The target is a DUF1508 domain-containing protein from Amycolatopsis. The binder, a nanobody, is modelled against a mostly helical site that combines charged side chains with a patch of small and hydrophobic ones.

Target sequence: MHSDDDRSKRAVRMPRFQLIVTDTDLVRWRLLGSNNVCLGMGADGYPGAGHCVAAIRHLCEHVEAARAEFRHDNGIDWRWLLHDGATPIAKSGHAYGRRIEAVRGHGRFLAAVGEAARGKDVEITRAKHRIGQRGLFVGH

Starting nanobody: EVQLVESGGGLVQTGDSLRLSCAASGSISDIYLVAWFRQAPGKQRELVARVIDGVSIRYADFAKVRFTISRDTAKQTVYLQMSSLRPEDTAVYYCAVISDGDRYWGQGTQVTVSS

Modelled complex:
Amino acid sequence: MHSDDDRSKRAVRMPRFQLIVTDTDLVRWRLLGSNNVCLGMGADGYPGAGHCVAAIRHLCEHVEAARAEFRHDNGIDWRWLLHDGATPIAKSGHAYGRRIEAVRGHGRFLAAVGEAARGKDVEITRAKHRIGQRGLFVGH
Amino acid sequence: EVQLVESGGGLVQTGDSLRLSCAASGSISDIYLVAWFRQAPGKQRELVARVIDGVSIRYADFAKVRFTISRDTAKQTVYLQMSSLRPEDTAVYYCAVISDGDRYWGQGTQVTVSS
């Protein structure tokens, strides 16, 4: 019998939240897609992992009605920011060259939150290493 | 540019079924998200069901078994089929879409479920 499937099933990675520790010892979250691309991140950092997990659960409860704002930074890059009332709760993981790309990025983020929270528990992992500010933005 | 009109609400009894409709008009060729929300008196508006890109479907826990969201693109209409209705389903039901980054809401339709 030939186990010849290089096309053998690779586990499709589920979208998942990842807790990361920054250079300033704050904990942030980012949402990683199935190809390990950062789809979005928390608007703020938190003093500890527990606060950050609570923020993820708050996001999952409110994201579907959250107001999206699409910003054009100095005429160069588009980004999205999500608000629950007056409170920013999430933002894009990277900049986009066109507004329509940011709009579609927001849609992918919503879908991925739904997938990460579809099971019995929200899918949350922890980064193995401390991640600096540039690492937050390079993880396409 | 998108206008939404809900219909199909009303007063029903516990255990009844009801189908809500949401007719969309305007620049609807670029709608990538359609959804139903509900709001009971004194409560926040909450998701019932939504569809992204026609393929990513999410239901609230209370709706997973009893409600079905669907879309008829030929009629430009979004539906919410509700079954086994309970008094706690009493709310104003809102249709919502996102078109070109902007979210649009309908005026809402009242559903009242009596004991």

Numbering runs sequentially along each chain, without an antibody scheme. One target helix presents Glu64 and Ala65, and another presents Arg99, Val103, His106, Leu110 and Ala111. All structures and binding effects described here are predictions, not measurements.

## Variant 1: Arg103Val

Arg103Val replaces a CDR3 arginine that hydrogen-bonds to the backbone of target Glu64. The mutation probably leaves the nanobody binding less tightly in the model. No reliable pose emerges, perhaps because valine's side chain cannot donate that bond, and the starting design stays.

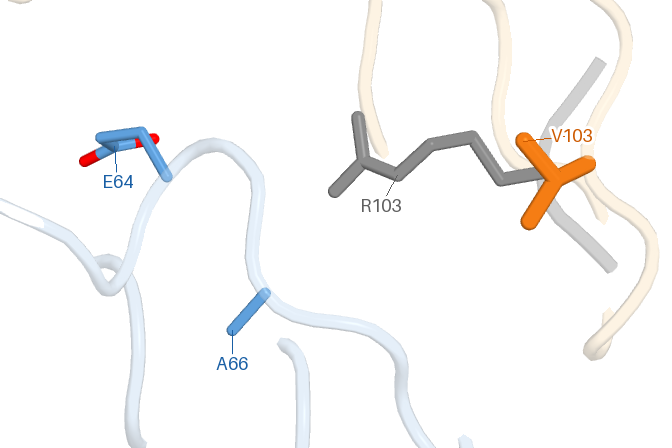
Arg103Val overlaid on the earlier pose, with the old side chain gray, the new one orange, and target Glu64 and Ala66 blue. These views use one predicted model apiece and draw its polar contacts as dashes; the text goes by what most predictions agree on, which may be fewer bonds.

## Variant 2: Ile57Ala

Ile57Ala trims a CDR2 residue that has no consistent target contact. Predicted binding is reduced. The nanobody cannot be placed with confidence, which direct contacts do not explain.

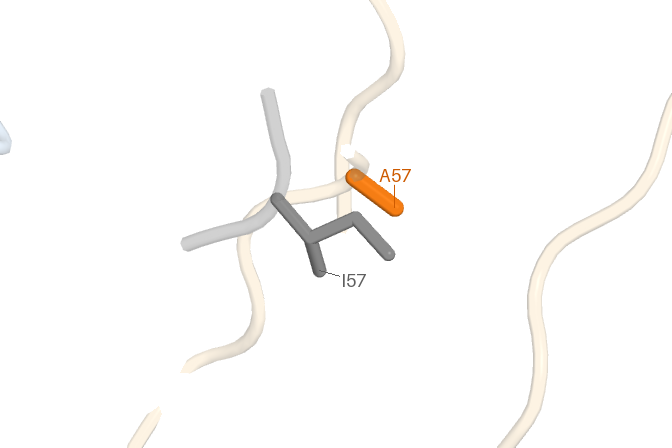
Ile57Ala, with no target residue near enough to draw.

## Variant 3: Ile52Pro

Ile52Pro alters a CDR2 side chain resting against target Leu110 and Ala111. Computationally, this looks like a downgrade. The pose becomes uncertain; proline may both fit this hydrophobic patch poorly and distort the binder's backbone.

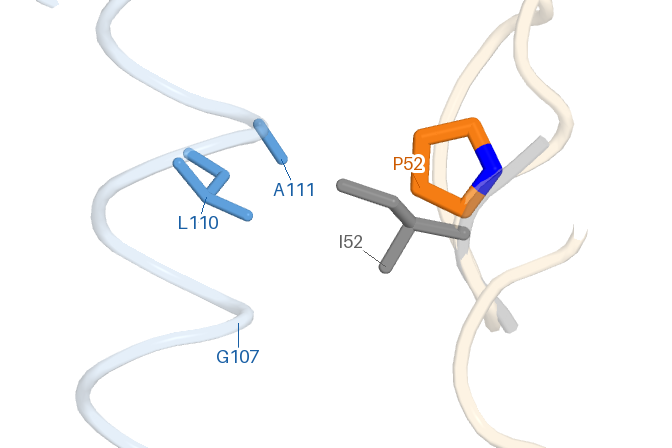
Ile52Pro overlaid on the earlier pose beside target Gly107, Leu110 and Ala111.

## Variant 4: Ser56Gly

Ser56Gly removes a CDR2 side chain that grazes target Ala111. Relative to the best design so far, it makes a poorer predicted binder. No convincing complex forms, possibly because glycine loosens the loop.

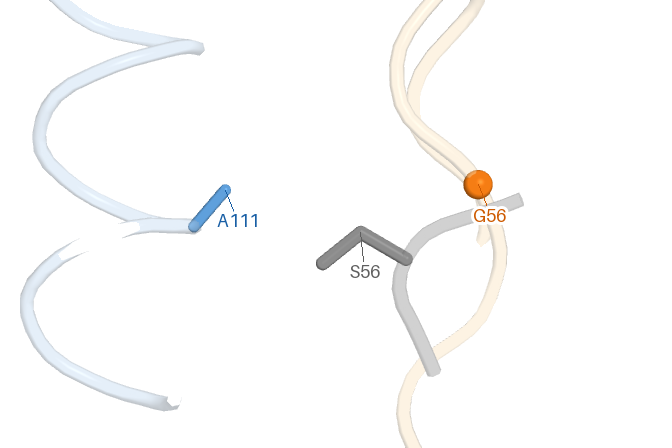
Ser56Gly beside target Ala111.

## Variant 5: Gly101Leu

Gly101Leu adds a side chain where CDR3 lightly brushes target Phe70, Arg99 and Val103. The nanobody is expected to bind less tightly. Its placement is unresolved, suggesting that leucine lacks room or that the loop needs glycine's backbone freedom.

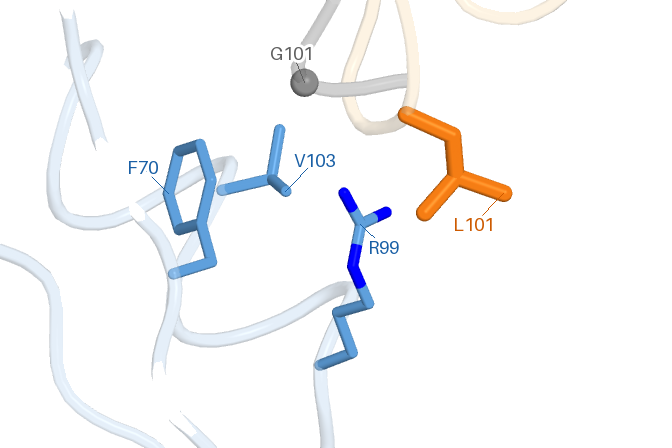
Gly101Leu overlaid on the earlier pose near target Phe70, Arg99 and Val103.

## Variant 6: Arg103Gln

Arg103Gln puts a neutral amide in place of the arginine bonded to target Glu64's backbone. Computed binding is reduced, with no dependable pose. Glutamine can donate hydrogen bonds, so arginine's reach or charge may be what matters.

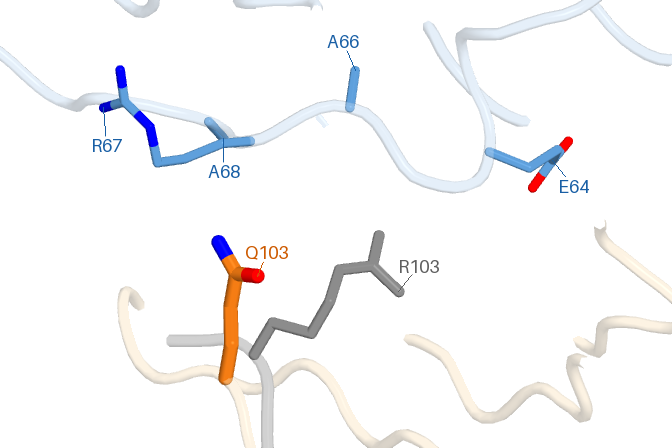
Arg103Gln overlaid on the earlier pose near target Glu64, Ala66, Arg67 and Ala68.

## Variant 7: Ile57Pro

Ile57Pro changes the CDR2 isoleucine that makes no lasting contact with the target. In the model it looks like a downgrade, and the docking is uncertain. Alanine and proline both favor extended strands less than isoleucine does, so this position may support the binder's local shape.

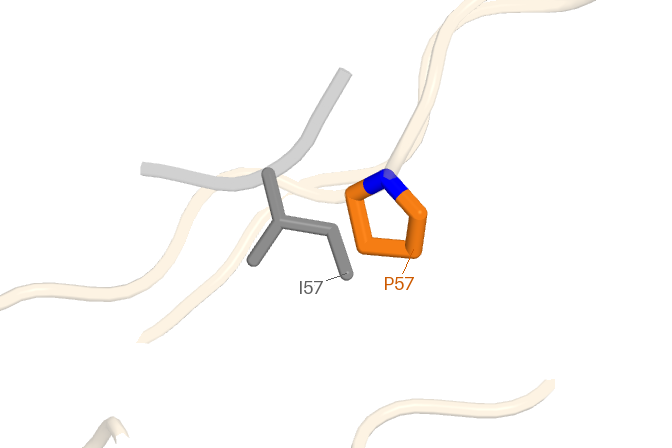
Ile57Pro, with no target residue within drawing distance.

## Variant 8: Gly101Phe

Gly101Phe introduces an aromatic ring where glycine skims target Phe70, Arg99 and Val103. Against the best design so far, it is predicted to be a poorer binder. No clear pose is found; as with leucine, hydrophobic neighbors apparently cannot compensate for crowding or lost flexibility.

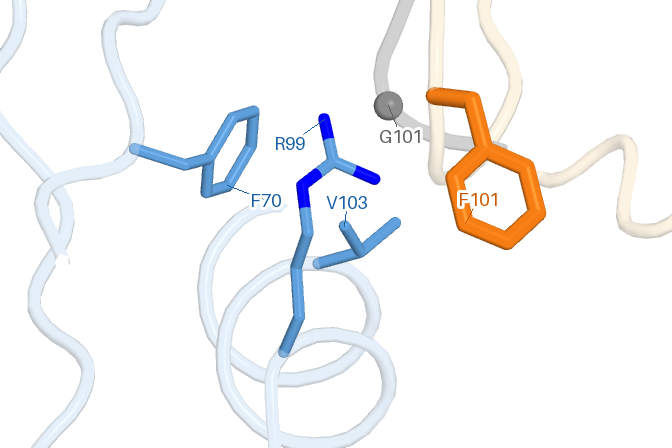
Gly101Phe overlaid on the earlier pose near target Phe70, Arg99 and Val103.

## Variant 9: Arg58Lys

Arg58Lys exchanges a CDR2 arginine that forms a salt bridge with target Glu64 and lies against Gly114. The modelled nanobody probably binds about as tightly. Lysine keeps the bridge but loses the Gly114 contact, while binder Asp30 gains a salt bridge to target Arg104. Positive charge seems sufficient here, but the mutation is not carried forward.

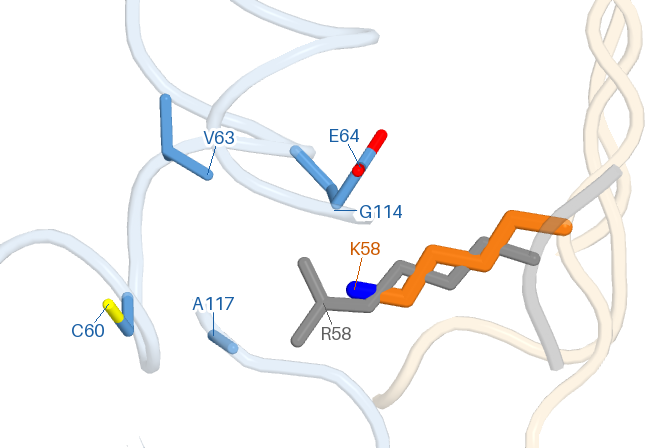
Arg58Lys among target Cys60, Val63, Glu64, Gly114 and Ala117.

## Variant 10: Gly101Arg

Gly101Arg places a long, charged side chain at the glycine just touching target Phe70, Arg99 and Val103. Predicted binding falls, and the complex is poorly defined. Repulsion from target Arg99 could contribute, but leucine and phenylalanine suggest that losing glycine is the shared problem.

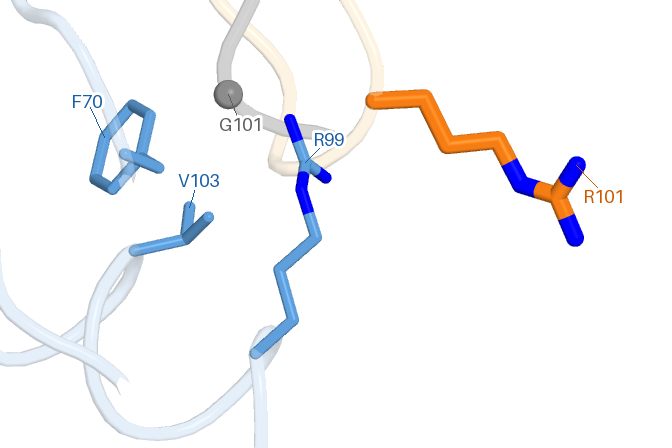
Gly101Arg overlaid on the earlier pose near target Phe70, Arg99 and Val103.

## Variant 11: Ile52Val

Ile52Val removes one carbon from the side chain nestled against target Leu110 and Ala111. The calculation points to a downgrade, without a trustworthy pose. Valine keeps the hydrophobic character and branching, so this patch may require isoleucine's full reach.

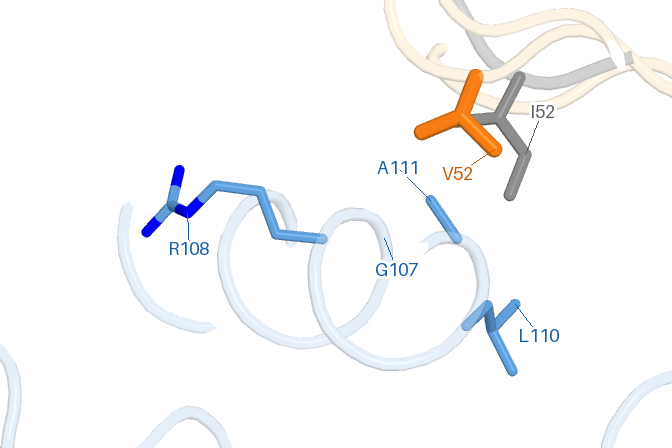
Ile52Val beside target Gly107, Arg108, Leu110 and Ala111.

## Variant 12: Tyr32Arg

Tyr32Arg replaces a CDR1 tyrosine that leans on target Val103 and hydrogen-bonds to its backbone. The result is a poorer predicted binder than the best design so far. It finds no settled position, perhaps because a positive charge is unwelcome between target Val103 and Arg104.

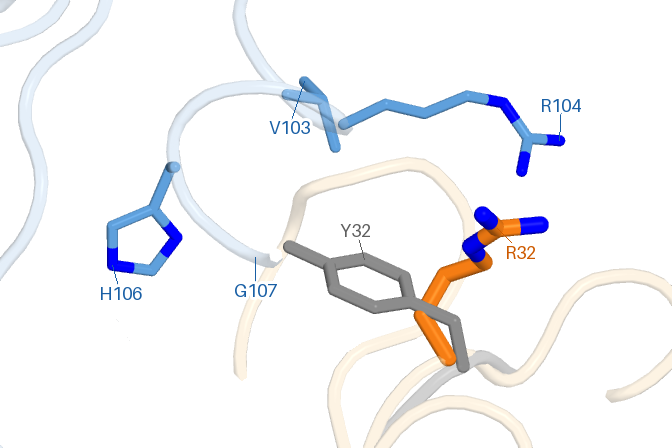
Tyr32Arg overlaid on the earlier pose near target Val103, Arg104, His106 and Gly107.

## Variant 13: Ile98Asp

Ile98Asp puts an acid at a CDR3 position in glancing contact with target His106. The nanobody is predicted to bind less tightly. Its pose is unreliable, possibly because a charge is costly at this spot if partly shielded from water. The starting design remains the best so far.

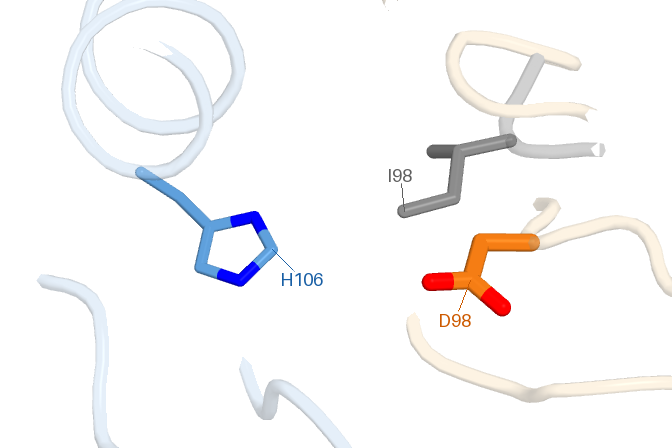
Ile98Asp beside target His106.

## Variant 14: Arg50Ser

Arg50Ser shortens a CDR2 arginine that presses against target Glu64, forms a salt bridge with it and hydrogen-bonds to the backbone of target Leu110. Predicted binding is greatly improved, and this becomes the best design so far.

Serine only grazes Glu64, but other binder residues gain contacts: Tyr32 meets target His106, Leu33 meets target Glu64, and Arg58 hydrogen-bonds to the backbone of target Cys60. The bulky arginine may have kept the surfaces from settling together, despite its own attractive interactions.

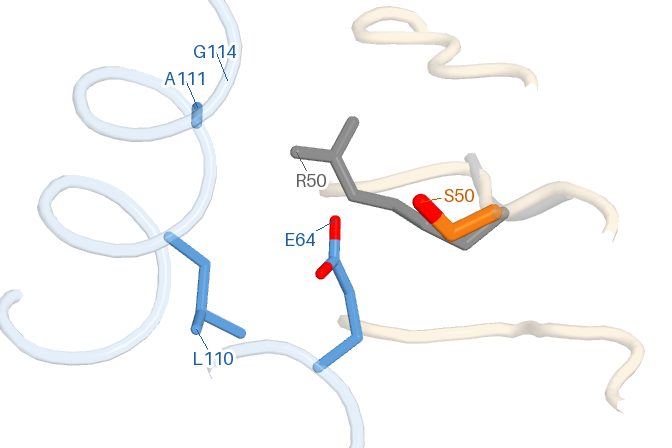
Arg50Ser near target Glu64, Leu110, Ala111 and Gly114.

## Variant 15: Arg103Val with Ser50

Arg103Val is now made in the Ser50 design, where binder Arg103 hydrogen-bonds to the backbones of target Glu64 and Ala66 and rests on Ala65. In the model this looks like a large downgrade. No credible pose remains, again suggesting that arginine anchors CDR3 to the target's backbone.

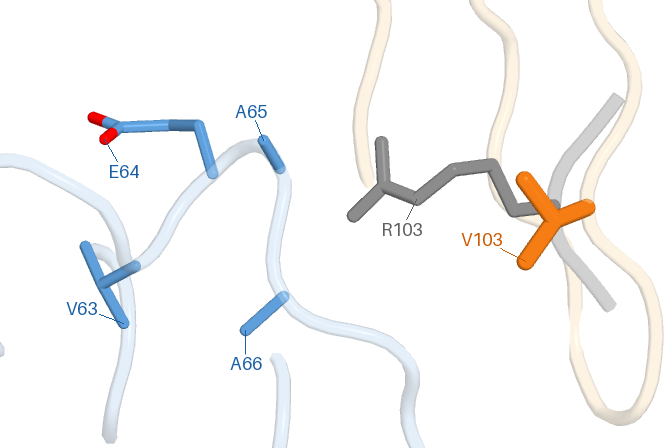
Arg103Val overlaid on the earlier pose near target Val63, Glu64, Ala65 and Ala66.

## Variant 16: Ser50Thr

Ser50Thr adds a methyl group to the serine that brushes target Glu64. Relative to the best design so far, it makes a far poorer predicted binder, with no well-defined complex. The hydroxyl survives, so the likely cause is threonine's extra bulk in a confined space. Serine stays.

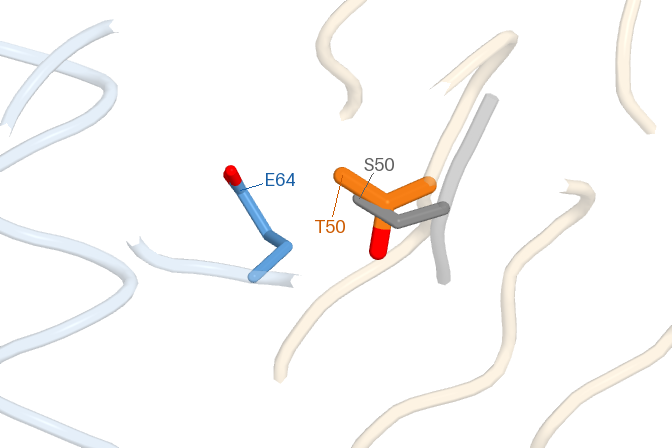
Ser50Thr beside target Glu64.

## Variant 17: Ile98Asn

Ile98Asn puts a neutral amide where isoleucine lightly touches target His106. The nanobody is predicted to bind more tightly, and the mutation is kept alongside Arg50Ser.

Asparagine still only skims His106, and binder Arg103 loses its contact with target Ala65 and its bond to Ala66, so these changes do not explain the gain. The contrast with similarly sized aspartate suggests that the position accepts polarity but not negative charge.

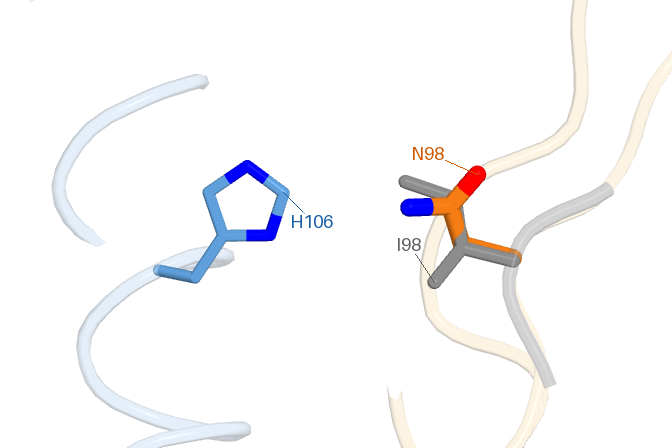
Ile98Asn beside target His106.

## Variant 18: Tyr32Val

Tyr32Val replaces a tyrosine that now lies against target Val103, His106 and Gly107 and hydrogen-bonds to His106. Predicted binding is essentially unchanged, and the mutation is not kept.

Valine retains the Val103 and Gly107 contacts but loses His106. Binder Asp30 gains contact with target Ile100 and a salt bridge to Arg104, binder Asp53 meets target Gly107, and binder Arg58 loses its packing against target Glu64. These gains and losses plausibly cancel.

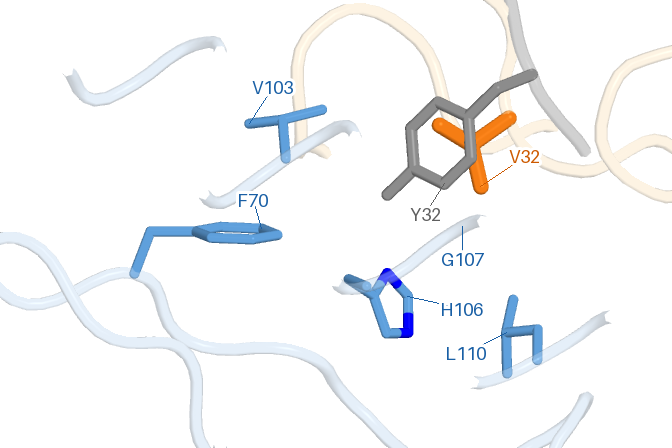
Tyr32Val among target Phe70, Val103, His106, Gly107 and Leu110.

## The resulting design

The best design overall is Arg50Ser/Ile98Asn. It is predicted to bind far better than the start, although confidence in its modelled interface is only moderate.

Final nanobody: EVQLVESGGGLVQTGDSLRLSCAASGSISDIYLVAWFRQAPGKQRELVASVIDGVSIRYADFAKVRFTISRDTAKQTVYLQMSSLRPEDTAVYYCAVNSDGDRYWGQGTQVTVSS

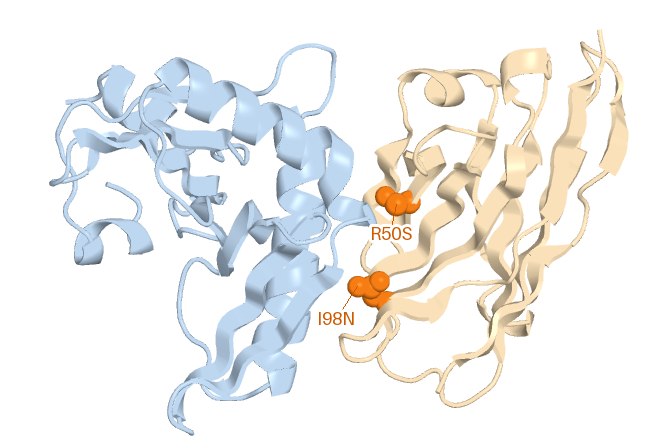
The final complex, with the target pale blue, the binder pale orange and the Arg50Ser/Ile98Asn side chains as orange spheres.

The predictions favor a binder that surrounds target Glu64. Framework Phe37 and Leu47 lie against it, Arg103 bonds to its backbone, and either arginine or lysine at binder position 58 supplies a salt bridge. Position 50 does best with a small serine, which hydrogen-bonds to Glu64 in the final model.

Along the other helix, they favor hydrophobic contact: binder Ile52 and Leu33 against target Leu110, and tyrosine or valine at binder position 32 against target Val103. Binder Asp100 pairs with target Arg99, though no variant tests it, and neutral asparagine is preferred at binder position 98.

In the binder, the predictions argue against enlarging Ser50, shortening Ile52 or Arg103, adding bulk at Gly101, and placing arginine at 32 or aspartate at 98. They also favor keeping Ser56 and Ile57, which may shape CDR2 despite having little contact with the target.